A helical minibinder for an RNase H-like protein of Austropuccinia psidii

A tyrosine on a target helix was the landmark of this site, with binder side chains gathered around its ring. The target was a reverse transcriptase RNase H-like domain-containing protein from the myrtle rust fungus Austropuccinia psidii, and the sequence used may represent a single domain of it.

Target sequence: MTVDRVRAFESLGEALTNSPLLLMPDCKLPFQLYIDASGDGLGASLHQAQIINDKPVEGPICFISRQIKPTEARYGASQMECLCLVWALEKLNYFLEGLAFEVITDCTAVKSLVNMKTPKRHMLRWQIAIQEDRGNMTIVHKDGGIHKNKDGLSR

Starting minibinder, 63 residues: NEELRRQAKYYTRKARMHHDRALAIIQDDEADDAASHREIRRNLRKYMIAFDRAKELTAILNQ

Backbone model:
Amino acid sequence: MTVDRVRAFESLGEALTNSPLLLMPDCKLPFQLYIDASGDGLGASLHQAQIINDKPVEGPICFISRQIKPTEARYGASQMECLCLVWALEKLNYFLEGLAFEVITDCTAVKSLVNMKTPKRHMLRWQIAIQEDRGNMTIVHKDGGIHKNKDGLSR
Amino acid sequence: NEELRRQAKYYTRKARMHHDRALAIIQDDEADDAASHREIRRNLRKYMIAFDRAKELTAILNQ
């Protein structure tokens, strides 16, 4: 990796972290969690709608991502999206614990994981991992076909 | 009102600082020990205190 590419990557990371476009979280208000997984990595963004000076404001609180581990490379697309949810809930538990929130996804397997009453054996570990959050979580499924924000972010 | 504006700026800056510190640890894949979890909770607790104070002061200033 050249020095120019490393500097560009570090500058982008600093801009996103220090951007005035990121909202400061109001931990008494609901959050919206966007998840997206690809063959290369897991991604999530936490958003919130707030009232500032009597006007509605909606925007991102933070972004998280990580690369896929070698042991995870064998998962199919649906399994990868479910893994993404579990990972995001663990990383962002400090914000989401005890509050109602929405999960925005285009993957029907995520909705099945959350709403399944009789867990399948291969999904049981993930259902246990999300158990404490299930009662506070609402899955909002974006219909397939057109996913402007998700398609642009995941590439 | 000048003192209140100064305090609101101070607590807004403190809140952002603690939020950024907590996020940096949350995003660090190698920071998964008990000390890291305590530091995340410490910063988020301080964040919430500073955020609530900044919000209260801002509400007073907008009356």
């Amino acid at each position: 990796m050249t020095v120019d590419r490393v500097r560009a990557f570090e500058s982008l990371g600093e801009a996103l972290t220090n951007s005035p476009l990121l909202l400061m979280p109001d931990c008494k208000l609901p959050f919206q969690l966007y998840i997206d997984a690809s063959g290369d990595g897991l991604g999530a963004s936490l958003h919130q709608a707030q009232i500032i000076n009597d006007k509605p404001v909606e925007g991102p609180i933070c972004f998280i991502s990580r690369q896929i581990k070698p042991t995870e490379a064998r998962y199919g697309a649906s399994q990868m999206e479910c893994l993404c949810l579990v990972w995001a809930l663990e990383k962002l538990n400090y914000f989401l614990e005890g509050l109602a929130f929405e999960v925005i996804t285009d993957c029907t397997a995520v909705k099945s994981l959350v709403n399944m009453k009789t867990p399948k054996r291969h999904m049981l570990r993930w259902q246990i991992a999300i158990q404490e959050d299930r009662g506070n979580m609402t899955i909002v499924h974006k219909d397939g076909g057109i996913h402007k924000n998700k398609d642009g972010l995941s590439r | 009102n000048e003192e209140l504006r100064r305090q609101a700026k101070y607590y807004t800056r403190k809140a952002r600082m603690h939020h950024d510190r907590a996020l940096a640890i949350i995003q660090d894949d190698e920071a998964d020990d008990a000390a890291s979890h305590r530091e995340i909770r410490r910063n988020l607790r301080k964040y919430m205190i500073a955020f609530d104070r900044a919000k209260e002061l801002t509400a007073i200033l907008n009356q």

The binder presented two helices joined by a loop. Its I26, I40, R41 and L44 lay against the tyrosine, target Y94, and its H37 formed a hydrogen bond with it. The site also took in the target's neighbouring K91 and F95, a strand bearing C62 and F63, and a loop running through M24, P25, D26 and C27.

All structures and outcomes were computed rather than measured, each effect coming from a comparison of predicted interfaces. Every mutant was made from, and judged against, the best design so far, called the reference.

1. D28G removed an acidic side chain from the binder's loop, where the aspartate had only grazed target K91. The predicted interaction between the target and this mutant suffered, and the starting design remained the reference. The mutant could not be placed on the target with confidence. So faint a contact hardly explained the loss, but glycine may have loosened the loop or removed a useful charge.

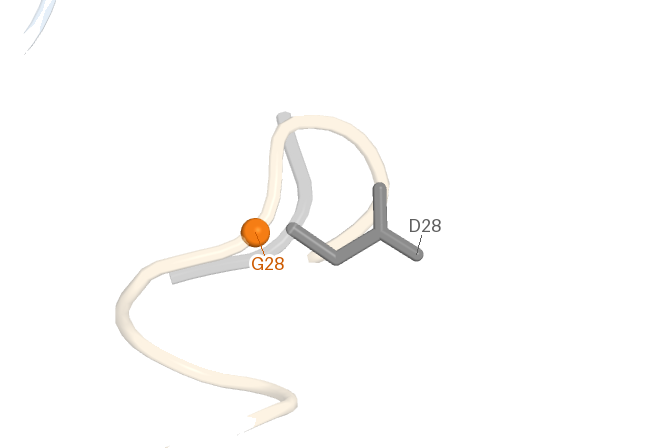
D28G laid onto the earlier design's pose, with the old residue gray and the new one orange; target residues, blue in close-ups, were too distant to be drawn. Here and below, any dashes link polar atoms that lie close in one sampled model; the text follows the consensus of the predictions, so the two can differ.

2. Q27R put a longer, positively charged side chain at the end of the binder's first helix, where glutamine had formed a hydrogen bond to the backbone of target F63. The change increased the binder's predicted affinity, and this mutant became the reference. Arginine kept the backbone bond, and a salt bridge appeared elsewhere, between binder R41 and target E97. Its reach and its several hydrogen-bond donors may have suited the target strand better.

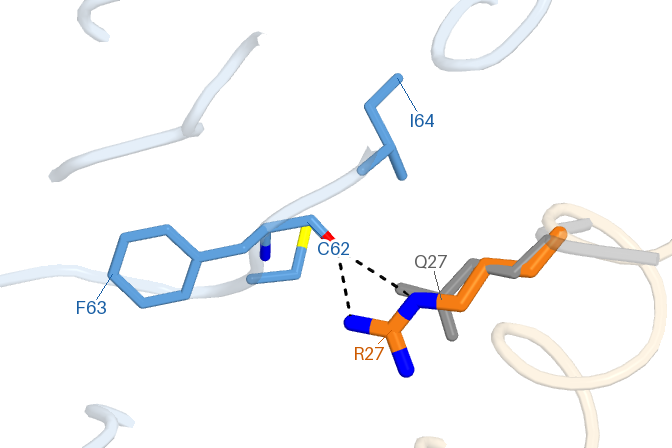
Q27R beside target C62, F63 and I64.

3. A8L enlarged a residue early in the binder's first helix that had no lasting contact with the target. With A8L, the binder was predicted to grip about as well as before, and the mutation was not kept. The pose shifted, but leucine found no steady partner either, suggesting that the added hydrophobic surface lay outside the working interface.

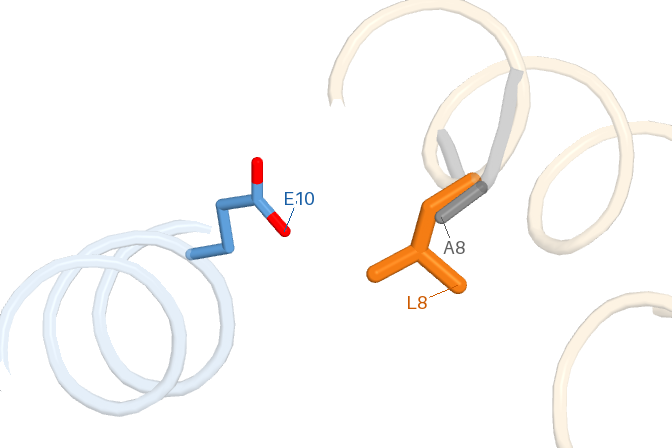
A8L near target E10, with the old binder laid onto the new pose.

4. M48Y placed an aromatic ring in the binder's second helix, where methionine had rested against target C27. The modelled interaction weakened, and methionine was retained. Tyrosine still met C27, but the pose moved and binder R41 lost its salt bridge to target E97. The rigid ring probably fitted this loop less readily than a flexible methionine did.

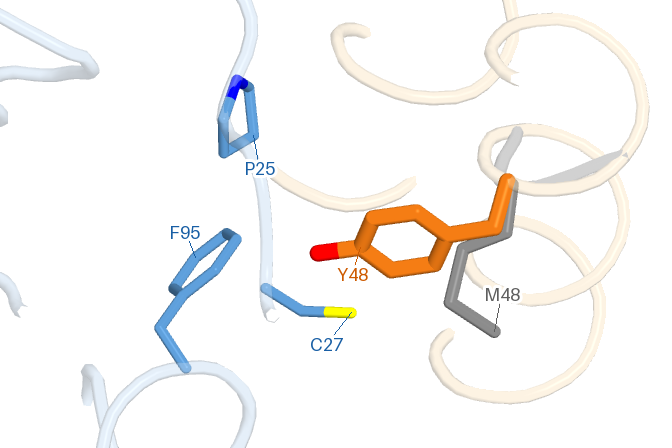
M48Y with target P25, C27 and F95, the old binder laid onto the new pose.

5. R41K exchanged one basic residue for another in the binder's second helix, where arginine had lain against target Y94 and paired with E97. The change left predicted affinity essentially unaltered, and the reference stood. Lysine preserved the contact with Y94 but not the salt bridge, which suggested that this ion pair contributed little on its own.

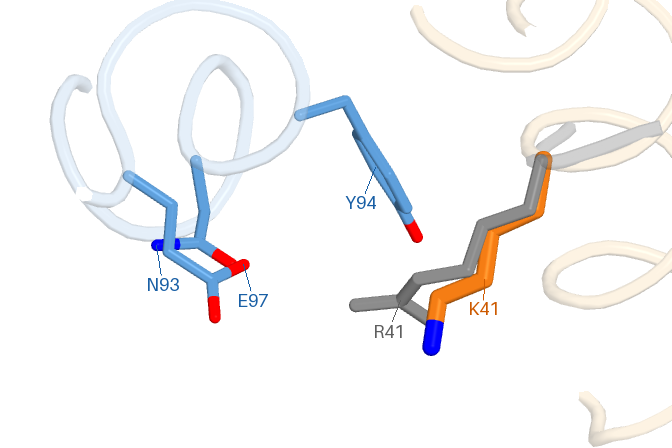
R41K beside target N93, Y94 and E97.

6. R53K made the same exchange farther along the binder's second helix, at an arginine with no consistent target contact. With R53K, the binder was expected to hold the target about equally well, and arginine stayed. Lysine was likewise unengaged. Preserving the charge at a position outside the interface presumably left the target little to distinguish.

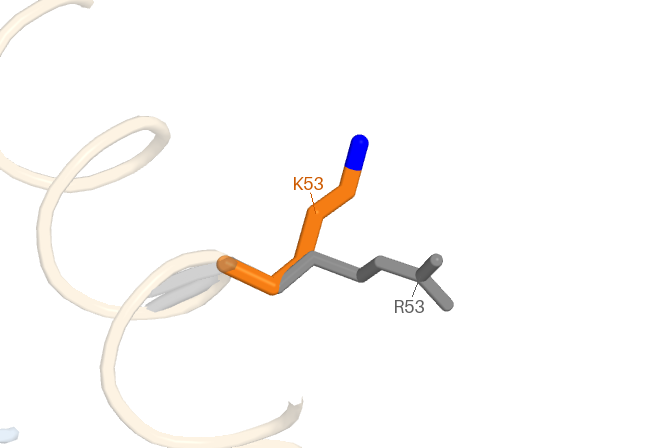
R53K, with the old binder laid onto the new pose and no target residue near enough to draw.

7. D28E lengthened by one methylene the binder's loop aspartate, which had made only glancing contact with target K91. The computed interaction was largely unaffected, and the mutation was set aside. The backbone of E28 formed a hydrogen bond to K91, while binder D29 lost its salt bridge to that lysine. With the loop's charge preserved, one polar contact may have compensated for the other.

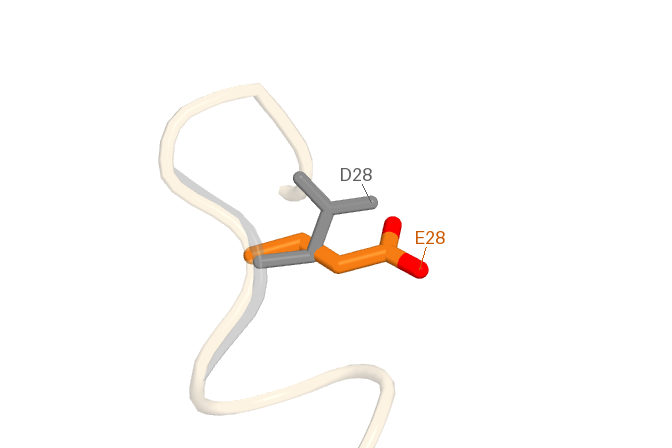
D28E, with the old binder laid onto the new pose and no target residue within drawing range.

8. F51Y added a hydroxyl to a ring in the binder's second helix that had covered target M24, P25 and D26. The change made no appreciable difference to predicted affinity, and phenylalanine was kept. Tyrosine touched M24 and D26 and formed a hydrogen bond to the latter, but its contact with P25 lapsed, as did the packing of binder I26 against target K91. The polar gain appeared to offset the lost packing.

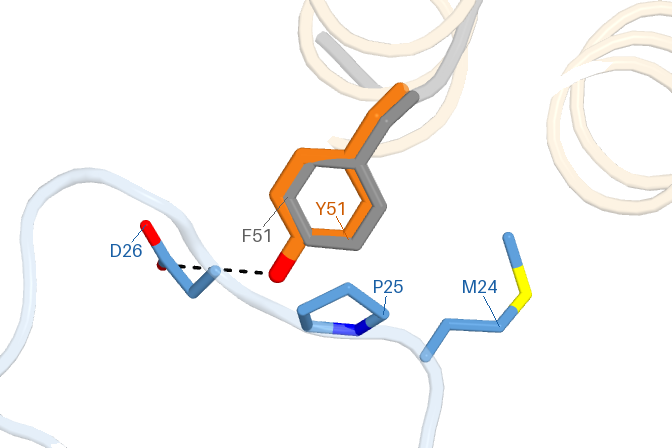
F51Y against target M24, P25 and D26.

9. K55L substituted a hydrophobic residue for the lysine in the binder's second helix that had formed a salt bridge with target D26. With K55L, the binder's predicted grip was far worse, and the reference was unchanged. No reliable arrangement of the complex emerged. Leucine could not pair with a carboxylate, so this end of the helix had probably lost an anchor.

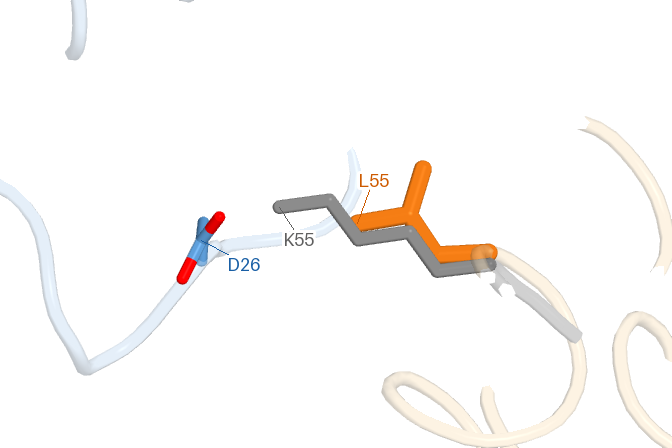
K55L near target D26, with the mutant laid onto the earlier design's pose.

10. D28H introduced an imidazole ring into the binder's loop, replacing the aspartate that had brushed target K91. The predicted interaction suffered severely, and the mutation was discarded. The mutant's position on the target was uncertain. Since glutamate had been tolerated here and glycine had not, the negative charge seemed to matter, perhaps for the loop's shape or for longer-range attraction to K91.

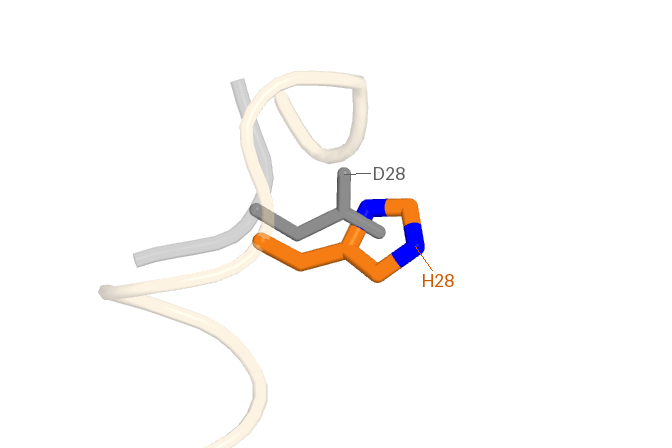
D28H, with no target residue close enough to be shown.

11. H18Y replaced a histidine in the binder's first helix that had made no steady contact with the target. The change raised the binder's computed affinity, and H18Y/Q27R became the reference. Tyrosine made no steady contact either, so the contacts did not explain the gain. An indirect effect on the binder's own fold was one possibility.

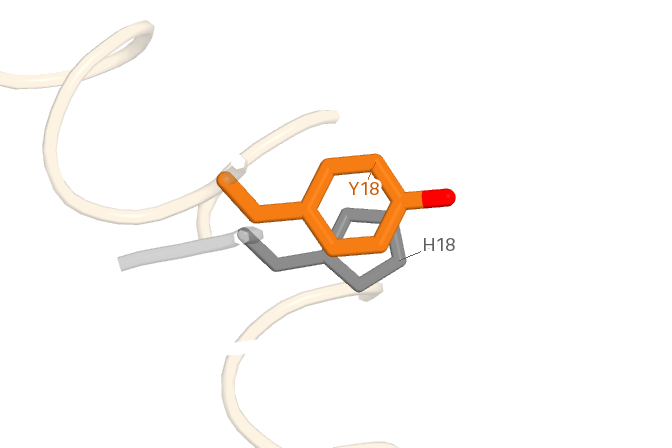
H18Y, with no target residue near enough to appear.

12. K55Y put an aromatic side chain in place of the binder lysine paired with target D26. With K55Y, the binder was predicted to hold the target far less well, and lysine was retained. The complex had no dependable pose. Tyrosine offered a hydrogen-bond donor but, like leucine, no charge, which strengthened the inference that D26 called for a cationic partner.

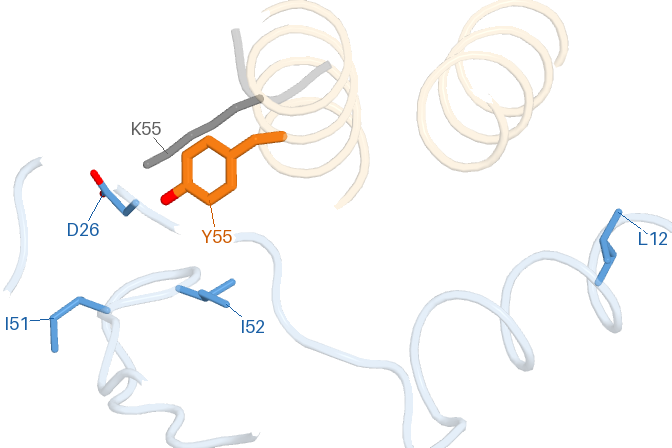
K55Y with target L12, D26, I51 and I52.

13. R27A cut back to a methyl group the binder arginine whose side chain had bonded to the backbone of target F63. The modelled interaction deteriorated, and R27 stayed in the reference. Alanine had no persistent target contact. Both glutamine and arginine had reached the strand, so the position appeared to reward a long side chain capable of hydrogen bonding.

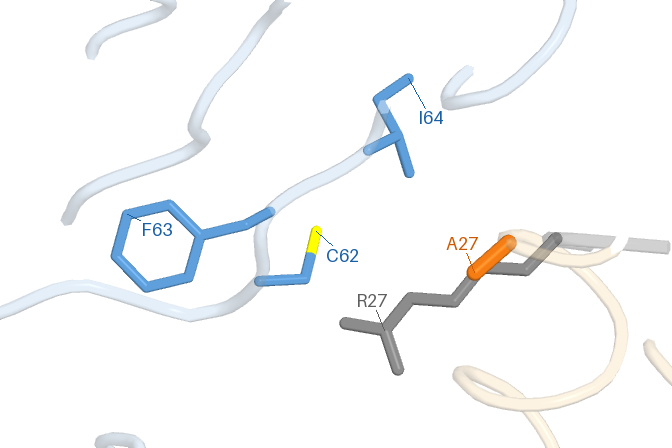
R27A beside target C62, F63 and I64.

14. H19L exchanged a polar ring for an aliphatic side chain in the binder's first helix, where histidine had sat against target P25 and F95. The change greatly increased predicted affinity, making H18Y/H19L/Q27R the reference. Leucine touched the same partners. Elsewhere, binder R16 gained a hydrogen bond to the backbone of target L22, and binder Y47 lost a contact with target M24. Proline and phenylalanine side chains offered little to satisfy histidine's nitrogens, so leucine probably covered this nonpolar patch at a lower cost in shed water.

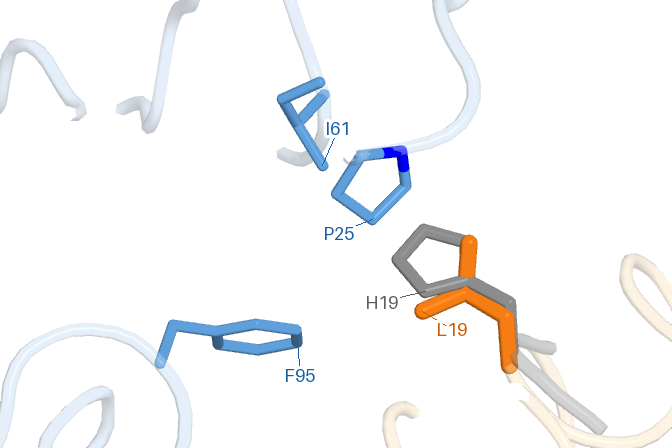
H19L among target P25, I61 and F95.

15. R41P placed a proline within the binder's second helix, at the arginine that had leaned on target Y94 and bridged to E97. With R41P, the binder's computed grip worsened, and the mutation was not adopted. Proline still touched Y94 but formed no salt bridge. Lysine had given up that bridge without evident cost, so the likelier cause was proline's disturbance of the helix, or the removal of the positive charge altogether.

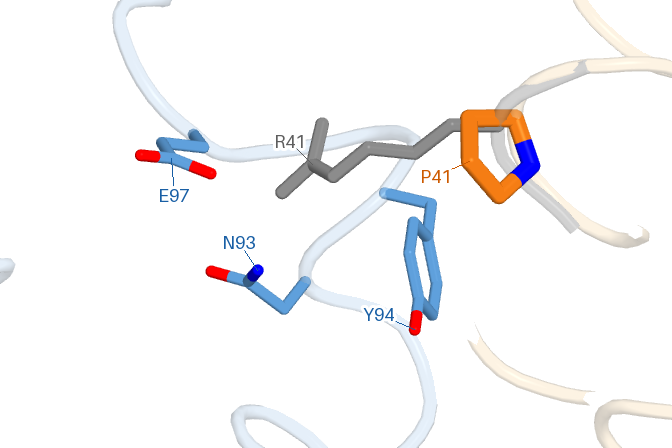
R41P beside target N93, Y94 and E97.

16. D29E extended the aspartate in the binder's loop that had formed a salt bridge with target K91. The predicted interaction remained much the same, and the reference was kept. Glutamate maintained the bridge, reached target R66 and formed a hydrogen bond to target W87. The added contacts may have been balanced by the cost of ordering a more flexible side chain.

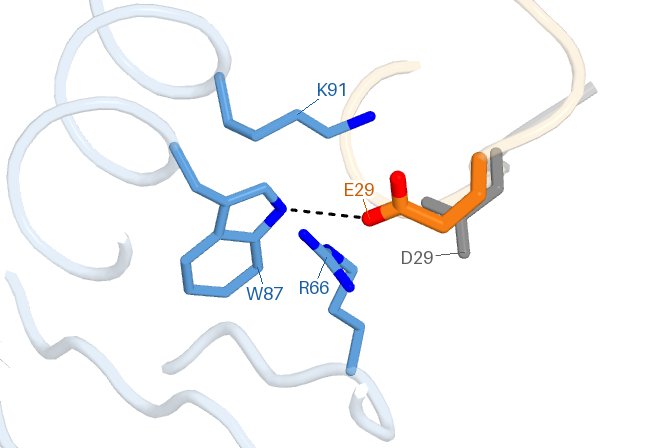
D29E with target R66, W87 and K91.

The best design overall was H18Y/H19L/Q27R. Its interface was modelled with confidence, and its predicted binding was far better than that of the starting design.

Final sequence: NEELRRQAKYYTRKARMYLDRALAIIRDDEADDAASHREIRRNLRKYMIAFDRAKELTAILNQ

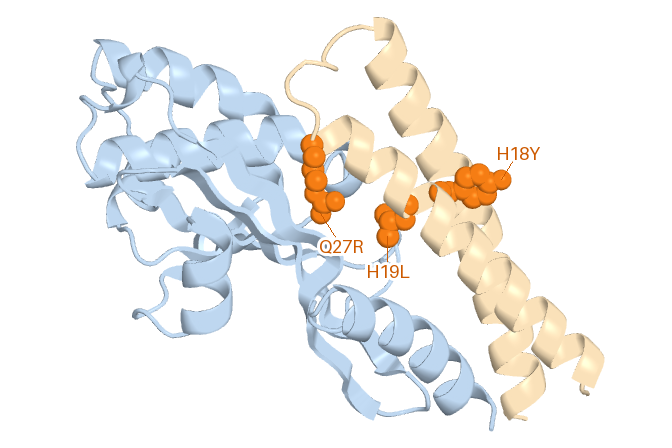
The whole final complex, with the target pale blue, the binder pale orange and the side chains of H18Y/H19L/Q27R as orange spheres.

The predictions favored a binder with a largely nonpolar centre. Binder L19, L23 and L44 gathered on target F95, while I26, I40, R41 and L44 enclosed target Y94, with H37 supplying a hydrogen bond. Binder Y47, M48 and F51 covered the target loop from M24 to C27. Many of these positions were never varied, so their roles rested on modelled contacts alone. Among those tested, position 19 strongly preferred leucine to histidine, position 48 preferred methionine to tyrosine, and position 51 accepted either phenylalanine or tyrosine.

Around that centre, the predictions favored a positive charge at binder position 55 facing target D26, a long hydrogen-bond donor at 27, preferably arginine, for the backbone of target F63, and acidic residues at 28 and 29 near target K91. Either basic residue served at binder position 41, and tyrosine was preferred at 18 for no reason visible at the interface. The changes to avoid were removing the charge at 28 or 55, truncating 27, and placing tyrosine at 48 or proline at 41. Extra hydrogen bonds did not by themselves improve predicted binding, and the largest gain came where a side chain kept its partners and matched their chemistry more closely.